Biochemist: What does the starting design look like? The target is a (2Fe-2S)-binding protein from Actinomycetota, and the binder is an antibody Fv.

Target: MAASKVATLGELTDAVPHRVEVDGVPVCLVRFGDEVKAIHDTCSHQEWSLTDGGTVYGNEVECSLHGSAFDLDDGRPSSLPATRPIPTFAVEIDGDAVLLDVHAPTNDAPFPDH

Starting design: VH: QVQLQESGPGLVQPSQSLSITCTVSGFSLTSYLMHWVRQSPGKGLEWLGVIINPRALRYNAAFISRLSISKDNSKSQVFFKMNSLQTNDTAIYFCVRATLQSVAMDYWGQGTLVTVSA VL: DVLMTQTPLSLPVSLGDQASISCRSSQTIVRASGNTYLEWYLQKPGQSPKLLIYKVSNRFSGVPDRFSGSGSGTDFTLKISRVEAADLGVYYCFQGRPGSQTFGGGTKLEIK

The predicted pose of the binder on its target:
């Protein structure tokens, strides 16, 4: 599958998690200036949405339920209670378009079963 | 040119509140973290808190009960308020810019001295 | 809270010497992902602190390559390969772990 447009830069606020759904996959987008990071929106601890009240600090997003944080480049948990990574996706910016392909994750983290 | 300028009261009496305004130029407050740090003669540097937006606002636990940080992006101003000051709150107070991803505090204001004296 | 302990408190040197400053945290500040928000600052008399090193070993723009940072876990080191007069002042380490951010107590680099 090829990358598709999932958002525009203008609809993203720096360091604020933004949810999109692409081919049934919920994705958490985080903008830093002219860059956008993308990870699966489901915390590996208890399947809570990272964009539902989650906070960004540095290159990490913290789940609002129990405070699990994940690195935006490799999806690895950086704080307990989560111990498993979540999928990450490469993002391409073309003009103001944010492009990604949810079928081409950049790490080996398993997708949530659902 | 990146500039940060703190403006505070100078002298505060014990138990009163401190308000400091940081006015910035050369960058957008929406694109950077803004920290508050103070420096006192016996204690060195102390981190007080950081803001990018209300969902990314954090305070030092020792100060959280009396500290409030806010900003106005359109005015390029960051606001620091601390209640119930005592003499050991005498310090130079800095506003500090940091990059969003590395969180490196790359530009510091010149600081404003606040003296708490009866 | 993560306590940051710097040694030595005062480091007398001659110009041209190598200097080494230690910073130790009371608990690991290395994130499970490998990220470490450890920074070094220099404050010269009458000035605000200036960033030297971020994320353990990355030199900030304009910082000479005679400055290098290293370490992991709880033990971190700043080295200056050849001290110049412009390097004199107080050095602070800082850990920026989300939720708990603390400075070391400082190390004064001064002429013997």
């Amino acid at each position: 599958m090829a990358a598709s447009k999932v958002a525009t830069l203008g609809e993203l606020t720096d360091a604020v998690p933004h949810r999109v759904e692409v081919d049934g996959v919920p994705v958490c987008l985080v903008r830093f200036g002219d860059e956008v990071k993308a990870i699966h929106d489901t915390c590996s601890h208890q399947e809570w949405s990272l964009t539902d009240g989650g906070t960004v600090y540095g290159n990490e997003v913290e789940c609002s339920l129990h405070g699990s944080a994940f690195d935006l480049d490799d999806g690895r948990p950086s704080s307990l209670p989560a111990t498993r990574p979540i999928p990450t996706f490469a993002v391409e910016i073309d003009g103001d378009a944010v492009l990604l392909d949810v079928h081409a994750p950049t790490n080996d983290a398993p997708f949530p079963d659902h | 040119q990146v500039q940060l300028q703190e403006s505070g009261p100078g002298l505060v009496q014990p138990s009163q509140s401190l308000s400091i305004t940081c006015t910035v130029s050369g960058f957008s407050l929406t694109s950077y973290l803004m920290h508050w740090v103070r420096q006192s003669p016996g204690k060195g540097l102390e981190w007080l808190g950081v803001i990018i937006n209300p969902r990314a606002l954090r305070y030092n636990a020792a100060f959280i009960s009396r500290l409030s940080i806010s900003k106005d992006n359109s005015k390029s101003q960051v606001f620091f308020k601390m209640n119930s000051l005592q003499t050991n709150d005498t310090a130079i107070y800095f506003c500090v810019r940091a990059t969003l991803q590395s969180v490196a505090m790359d530009y510091w204001g010149q600081g404003t001295l606040v003296t708490v004296s009866a | 809270d993560v306590l940051m302990t710097q040694t030595p408190l005062s480091l007398p040197v001659s110009l041209g010497d190598q200097a080494s400053i230690s910073c130790r945290s009371s608990q690991t500040i290395v994130r499970a992902s490998g990220n470490t928000y450890l920074e070094w600052y220099l404050q010269k008399p009458g000035q605000s602190p200036k960033l030297l090193i971020y994320k353990v070993s990355n030199r900030f723009s304009g910082v000479p390559d005679r400055f290098s940072g290293s370490g992991s876990g709880t033990d971190f080191t700043l080295k200056i390969s050849r001290v110049e007069a412009a390097d004199l002042g107080v050095y602070y380490c800082f850990q920026g772990r989300p939720g708990s951010q603390t400075f070391g107590g400082g190390t004064k680099l001064e002429i013997k």

Structural biologist: The structures and binding effects are all model predictions, untested by any assay. Numbering is sequential along each chain, and residues without VH or VL belong to the target.

VH L33, VH V103, VL P98 and VL Q101 gather around Y57, on a target strand. CDR-H3 lies against F32 and hydrogen-bonds to the G58–N59 backbone, while VH R58 and VL R31 form salt bridges with E62 and E60, respectively.

Biochemist: How does the first round, VH Q101D + VL P98F, go?

Structural biologist: VH Q101 rests on F32 and hydrogen-bonds to N59, and VL P98 sits against Y57. The variant is far inferior by the score. No reliable pose emerges, and neither swap can be blamed alone.

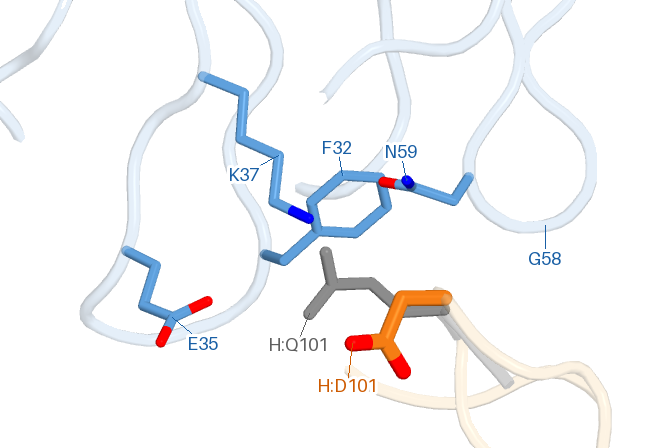
VH Q101D near target F32, E35 and N59, with the old side chain gray, the new one orange and target residues blue. Throughout, dashed lines are the polar contacts of just the one model drawn; only those that persist from model to model count as bonds in the text.

Biochemist: What about VH Q101D + VL N35S + VL Q101D?

Structural biologist: The original amides hydrogen-bond to N59, D71 and Y57, respectively. The modelled interaction gets much weaker, with no dependable placement. Extra carboxylates may be unwelcome on this acidic face.

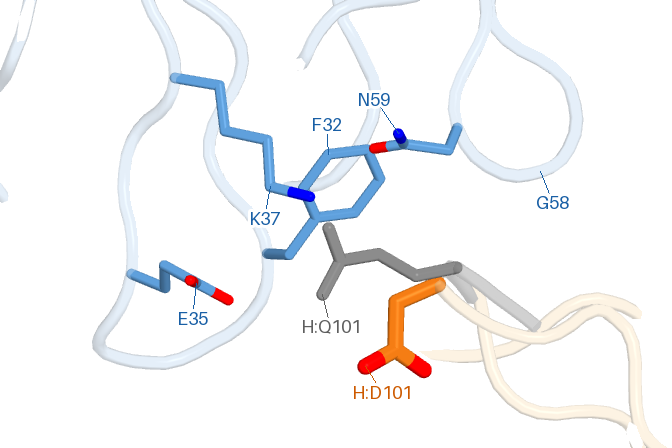
VH Q101D with target F32, E35, K37 and N59.

Biochemist: And VH V50Q alone?

Structural biologist: This CDR-H2 valine only grazes Y57. The swap is inferior by the score. The pose is uncertain, but a polar amide may fit poorly beside the ring.

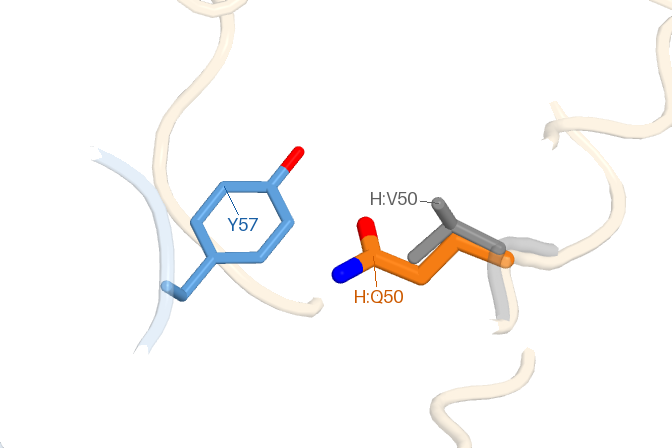
VH V50Q overlaid on the earlier pose, beside target Y57.

Biochemist: What happens with VH V103H + VL A32W + VL Y37K?

Structural biologist: VH V103 leans on Y57, VL A32 brushes P77 and S78, and VL Y37 skims G58 through E60. The result is far inferior by the score, without a trustworthy pose. Crowding by histidine or tryptophan is one possibility.

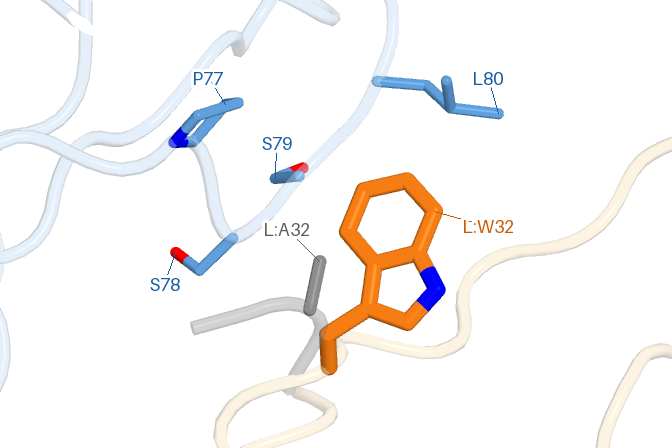
VL A32W beside target P77, S78, S79 and L80.

Biochemist: How about VH Q101K + VL A32S + VL S33G?

Structural biologist: VH Q101 meets F32 and N59, VL A32 lies at the edge of P77 and S78, and VL S33 rests on D71. The modelled interaction gets stronger, and this becomes the template for further swaps.

The lysine keeps the F32 contact and N59 backbone bond and adds a salt bridge to E35, despite the nearby positive K37. VL S32 touches R76 and hydrogen-bonds to the P77 backbone, VL G33 makes little contact, and VL N35 gains a bond to E60. Charge pairing and the new hydroxyl plausibly both help, though neither is isolated.

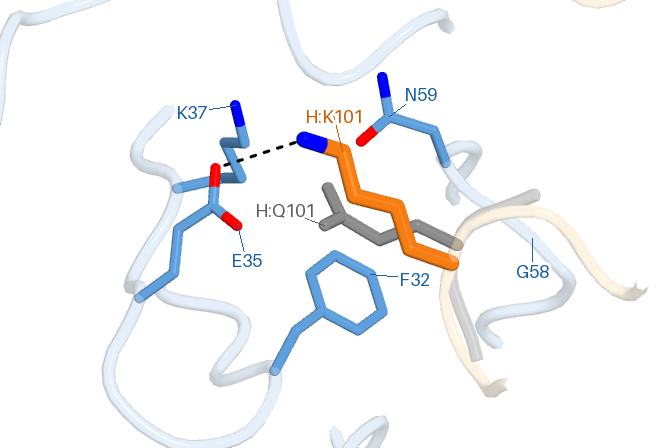
VH Q101K among target F32, E35, K37 and N59.

Biochemist: What does VH L33A do?

Structural biologist: In the template, this CDR-H1 leucine has no consistent target contact. The swap is superior by the score and is carried forward. Alanine has no consistent contact either, but VL R31 now lies against E60, VL Y37 meets G58, and VL S32 bonds to the R76 backbone, while VL N35 stops packing against E60. Trimming the side chain may let the Fv settle differently.

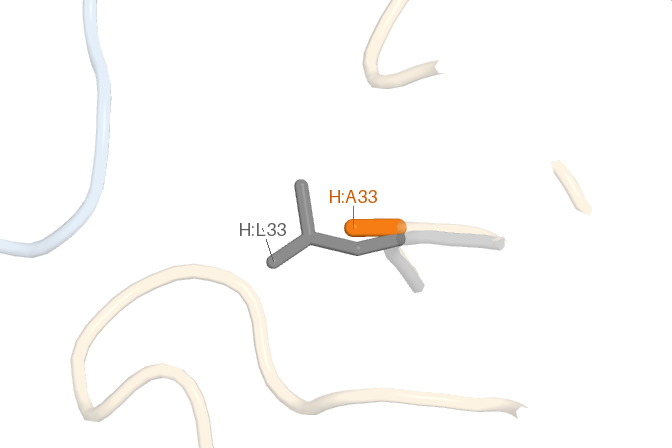
VH L33A, with no target residue close enough to draw.

Biochemist: And VH L100F + VL V30H?

Structural biologist: VH L100, in CDR-H3, covers D14, A15 and F32 and bonds to the G58 backbone, while VL V30 has no regular partner. The modelled interaction becomes much weaker. Phenylalanine keeps A15 and the backbone bond but trades D14 and F32 for Y57, and VL S32 loses its R76 bond. That suggests a disturbed fit.

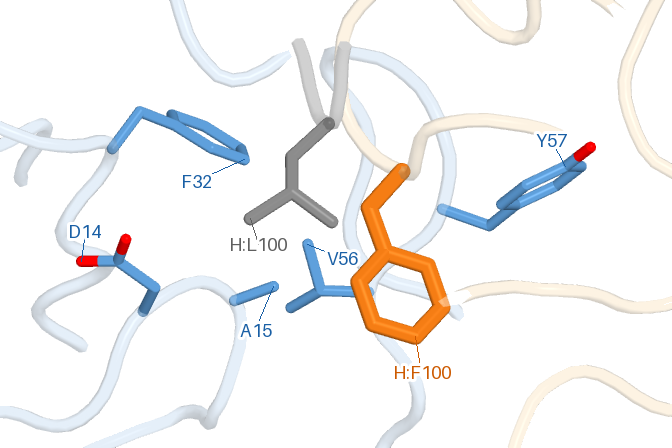
VH L100F with target D14, A15, F32 and Y57.

Biochemist: What of VH L100P + VL Y37S?

Structural biologist: The leucine holds that same patch, and VL Y37 lies on G58 and bonds to the N59 backbone. By the score, this is far inferior, and its placement is unresolved. Proline lacks a backbone NH and serine has little reach, so both could loosen the hold on that loop.

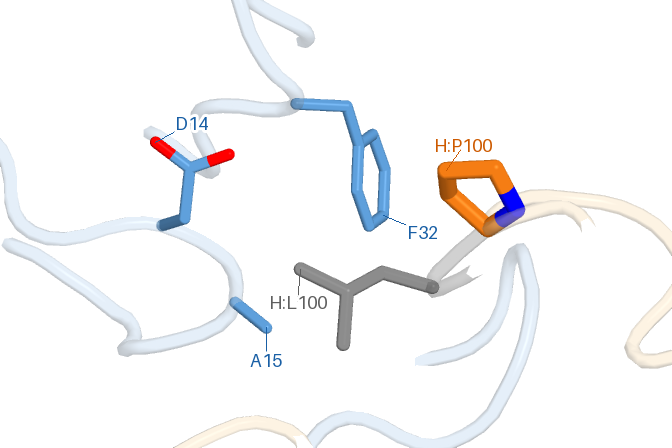
VH L100P near target D14, A15 and F32.

Biochemist: How does VH K101R + VL N35L + VL Y37W fare?

Structural biologist: The existing side chains pair with E35, D71 and the N59 backbone, respectively. The modelled interaction gets far weaker, with no convincing pose. Arginine preserves the charge, but losing the amide and hydroxyl may cost hydrogen bonds.

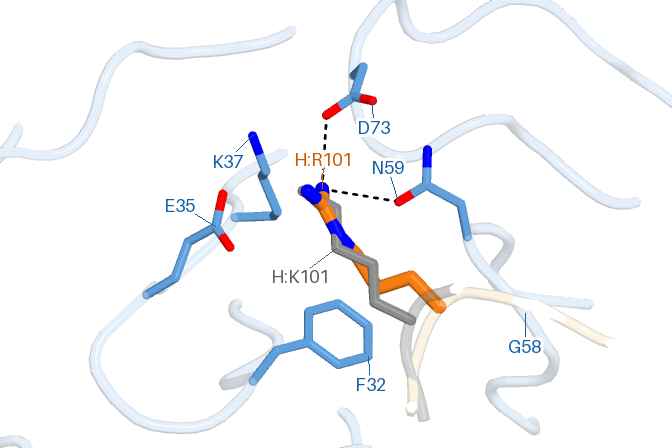
VH K101R near target F32, E35, K37 and N59.

Biochemist: And VH L100F by itself?

Structural biologist: The leucine again starts against D14, A15 and F32. The single swap is far inferior by the score. The ring keeps D14 and F32 but loses A15, VH A56 leaves T55, and VL S32 loses its R76 bond. In this template, the extra bulk seems to unsettle other loops.

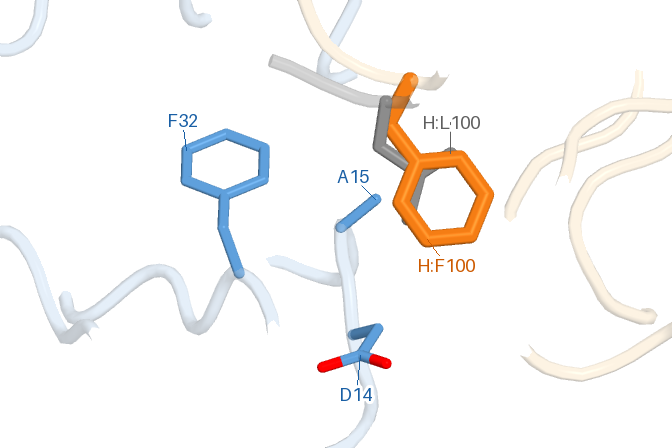
VH L100F beside target D14, A15 and F32.

Biochemist: What about VH I52F + VH L100F + VL P98L?

Structural biologist: VH I52 and VL P98 both touch Y57, while VH L100 occupies its usual patch. The modelled interaction is much weaker. No pose is reliable, though three larger side chains might overfill the interface.

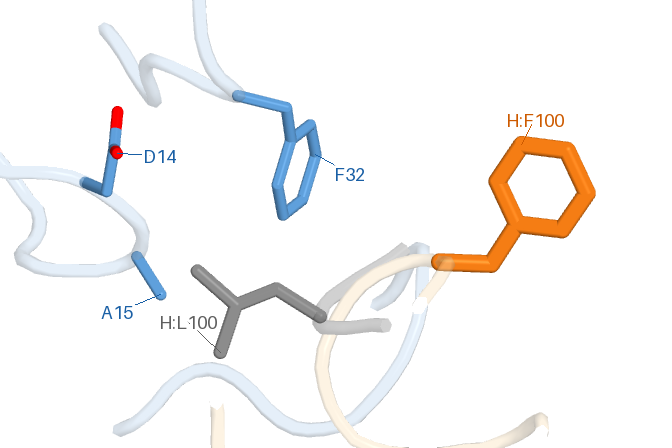
VH L100F overlaid on the earlier pose, with target D14, A15 and F32.

Biochemist: What comes of VL S32V + VL G33H + VL G96V?

Structural biologist: VL S32 bonds to the R76 and P77 backbone, VL G33 bonds through its own backbone to D74, and VL G96 grazes Y57. This round is far inferior by the score. VL H33 engages R76, and VL V96 and VH R58 meet Y57, but VL V32 only brushes P77 and S78. The new contacts apparently cannot replace the lost hydrogen bonds.

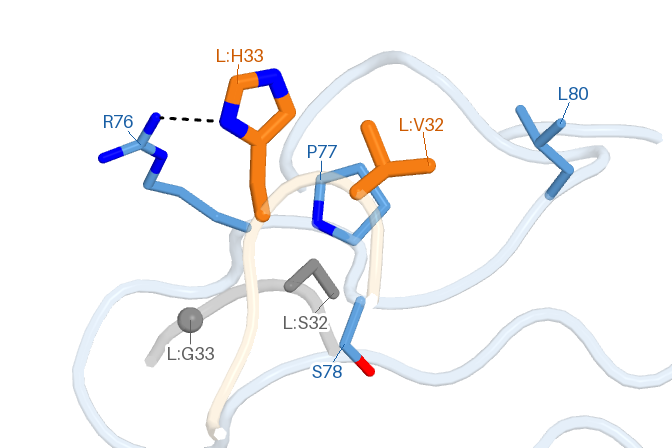
VL S32V + VL G33H near target R76, P77 and S78, with the old binder overlaid on the new pose.

Biochemist: And VH P54E + VH L100F?

Structural biologist: VH P54, in CDR-H2, has no persistent contact, and VH L100 covers D14, A15 and F32. The pair is superior by the score and becomes the template. Phenylalanine now reaches all three plus Y57, keeping the G58 bond. VL S32 adds a backbone bond with S78 and VL R97 a salt bridge to E60, although VL R31 packs less against E60.

Since VH L100F alone does so poorly, VH P54E makes the difference here. The glutamate has no persistent contact to explain that; removing proline may relax CDR-H2 and help accommodate the ring.

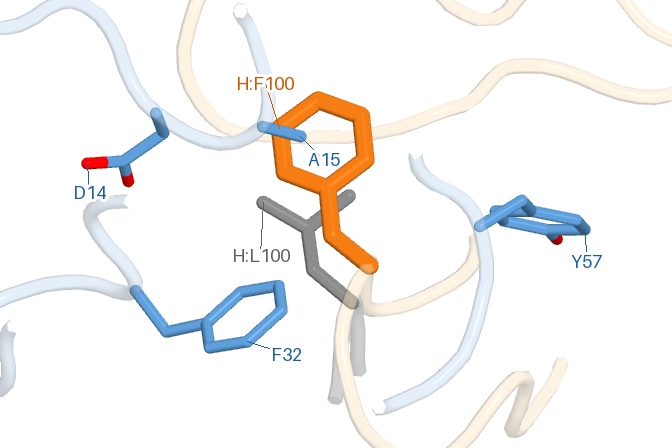
VH L100F among target D14, A15, F32 and Y57.

Biochemist: How about VH A56S + VH R58K + VH F100D?

Structural biologist: VH A56 skims T55, VH R58 bonds to T55 and pairs with E62, and VH F100 spans D14, A15, F32 and Y57. The modelled interaction gets much weaker, leaving no credible pose. Aspartate removes the ring and would put negative charge near D14, a likely contributor.

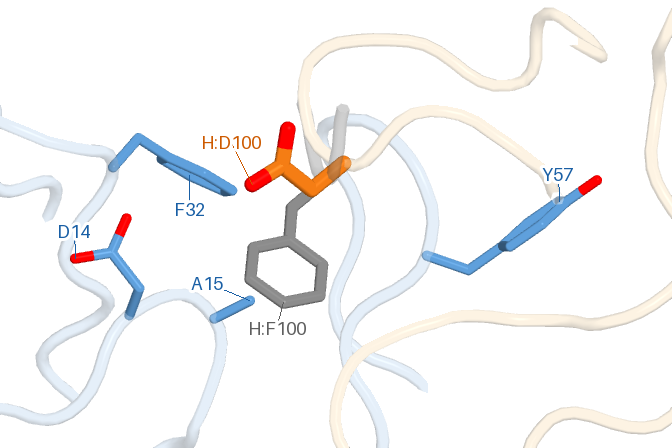
VH F100D with target D14, A15, F32 and Y57.

Biochemist: What does VH I52L + VH F100Y give?

Structural biologist: Both existing residues touch Y57, with the phenylalanine also covering D14, A15 and F32. The variant is far inferior by the score. Leucine retains Y57, but tyrosine loses it, as does VH A33. The bonds from VH H35 to Y57 and VL S32 to R76 also go, though VL R31 gains contacts with E60 and S78. Packing around Y57 seems sensitive even to conservative swaps.

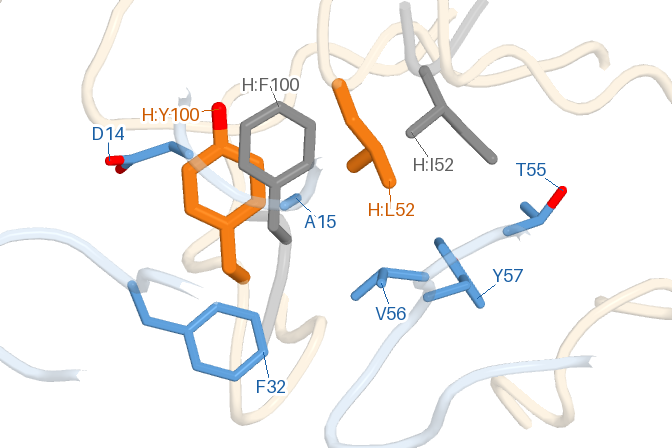
VH I52L + VH F100Y near target D14, A15, F32 and Y57.

Biochemist: And VH F100A + VL R31S + VL G33A?

Structural biologist: VH F100 fills its patch, VL R31 pairs with E60 and rests on S78, and VL G33 brushes D71 and D74. The modelled interaction becomes far weaker, with no settled pose. Giving up both a ring and a salt bridge is probably costly.

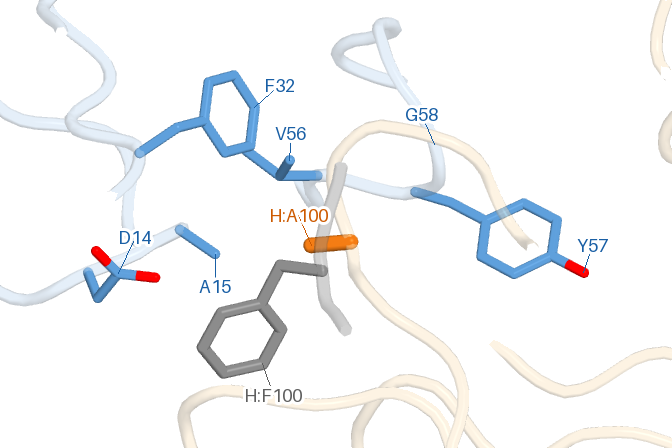
VH F100A near target D14, A15, F32 and Y57.

Biochemist: Which design is best overall?

Structural biologist: The one carrying VH L33A + VH P54E + VH L100F + VH Q101K + VL A32S + VL S33G. It is far superior to the start by the score, and its interface is confidently predicted.

Final design: VH: QVQLQESGPGLVQPSQSLSITCTVSGFSLTSYAMHWVRQSPGKGLEWLGVIINERALRYNAAFISRLSISKDNSKSQVFFKMNSLQTNDTAIYFCVRATFKSVAMDYWGQGTLVTVSA VL: DVLMTQTPLSLPVSLGDQASISCRSSQTIVRSGGNTYLEWYLQKPGQSPKLLIYKVSNRFSGVPDRFSGSGSGTDFTLKISRVEAADLGVYYCFQGRPGSQTFGGGTKLEIK

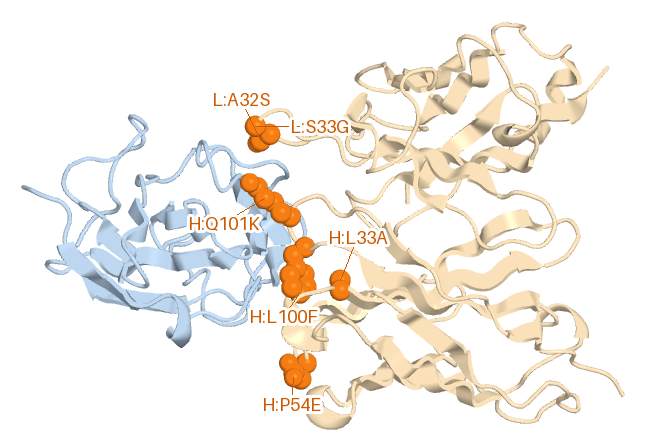
The final complex, with the target pale blue, the binder pale orange and side chains that differ from the start as orange spheres.

Biochemist: So what does this target want from a binder?

Structural biologist: The predictions favor a snug, mostly nonpolar surround for Y57, built from VH A33, VH I52 and VH V103, with a hydrogen bond from VH H35. VH 100 needs a hydrophobic side chain over A15 and F32: leucine, or phenylalanine when accompanied by VH E54. The CDR-H3 backbone should stay paired with G58 and N59.

Around that core, they favor positive side chains facing acids: VH K101 at E35, VH R58 at E62, VL R31 at E60, and VL R97 at both E60 and E62. In CDR-L1, they favor small VL S32 and VL G33 beside the R76–S78 loop, the VL N35 amide at D71, and VL Y37 against G58 and N59.

They disfavor glutamine at VH 50 and, judging only from combined swaps, aspartate at VH 100 or VH 101, proline or alanine at VH 100, and bulky replacements at VL 32 or VL 33.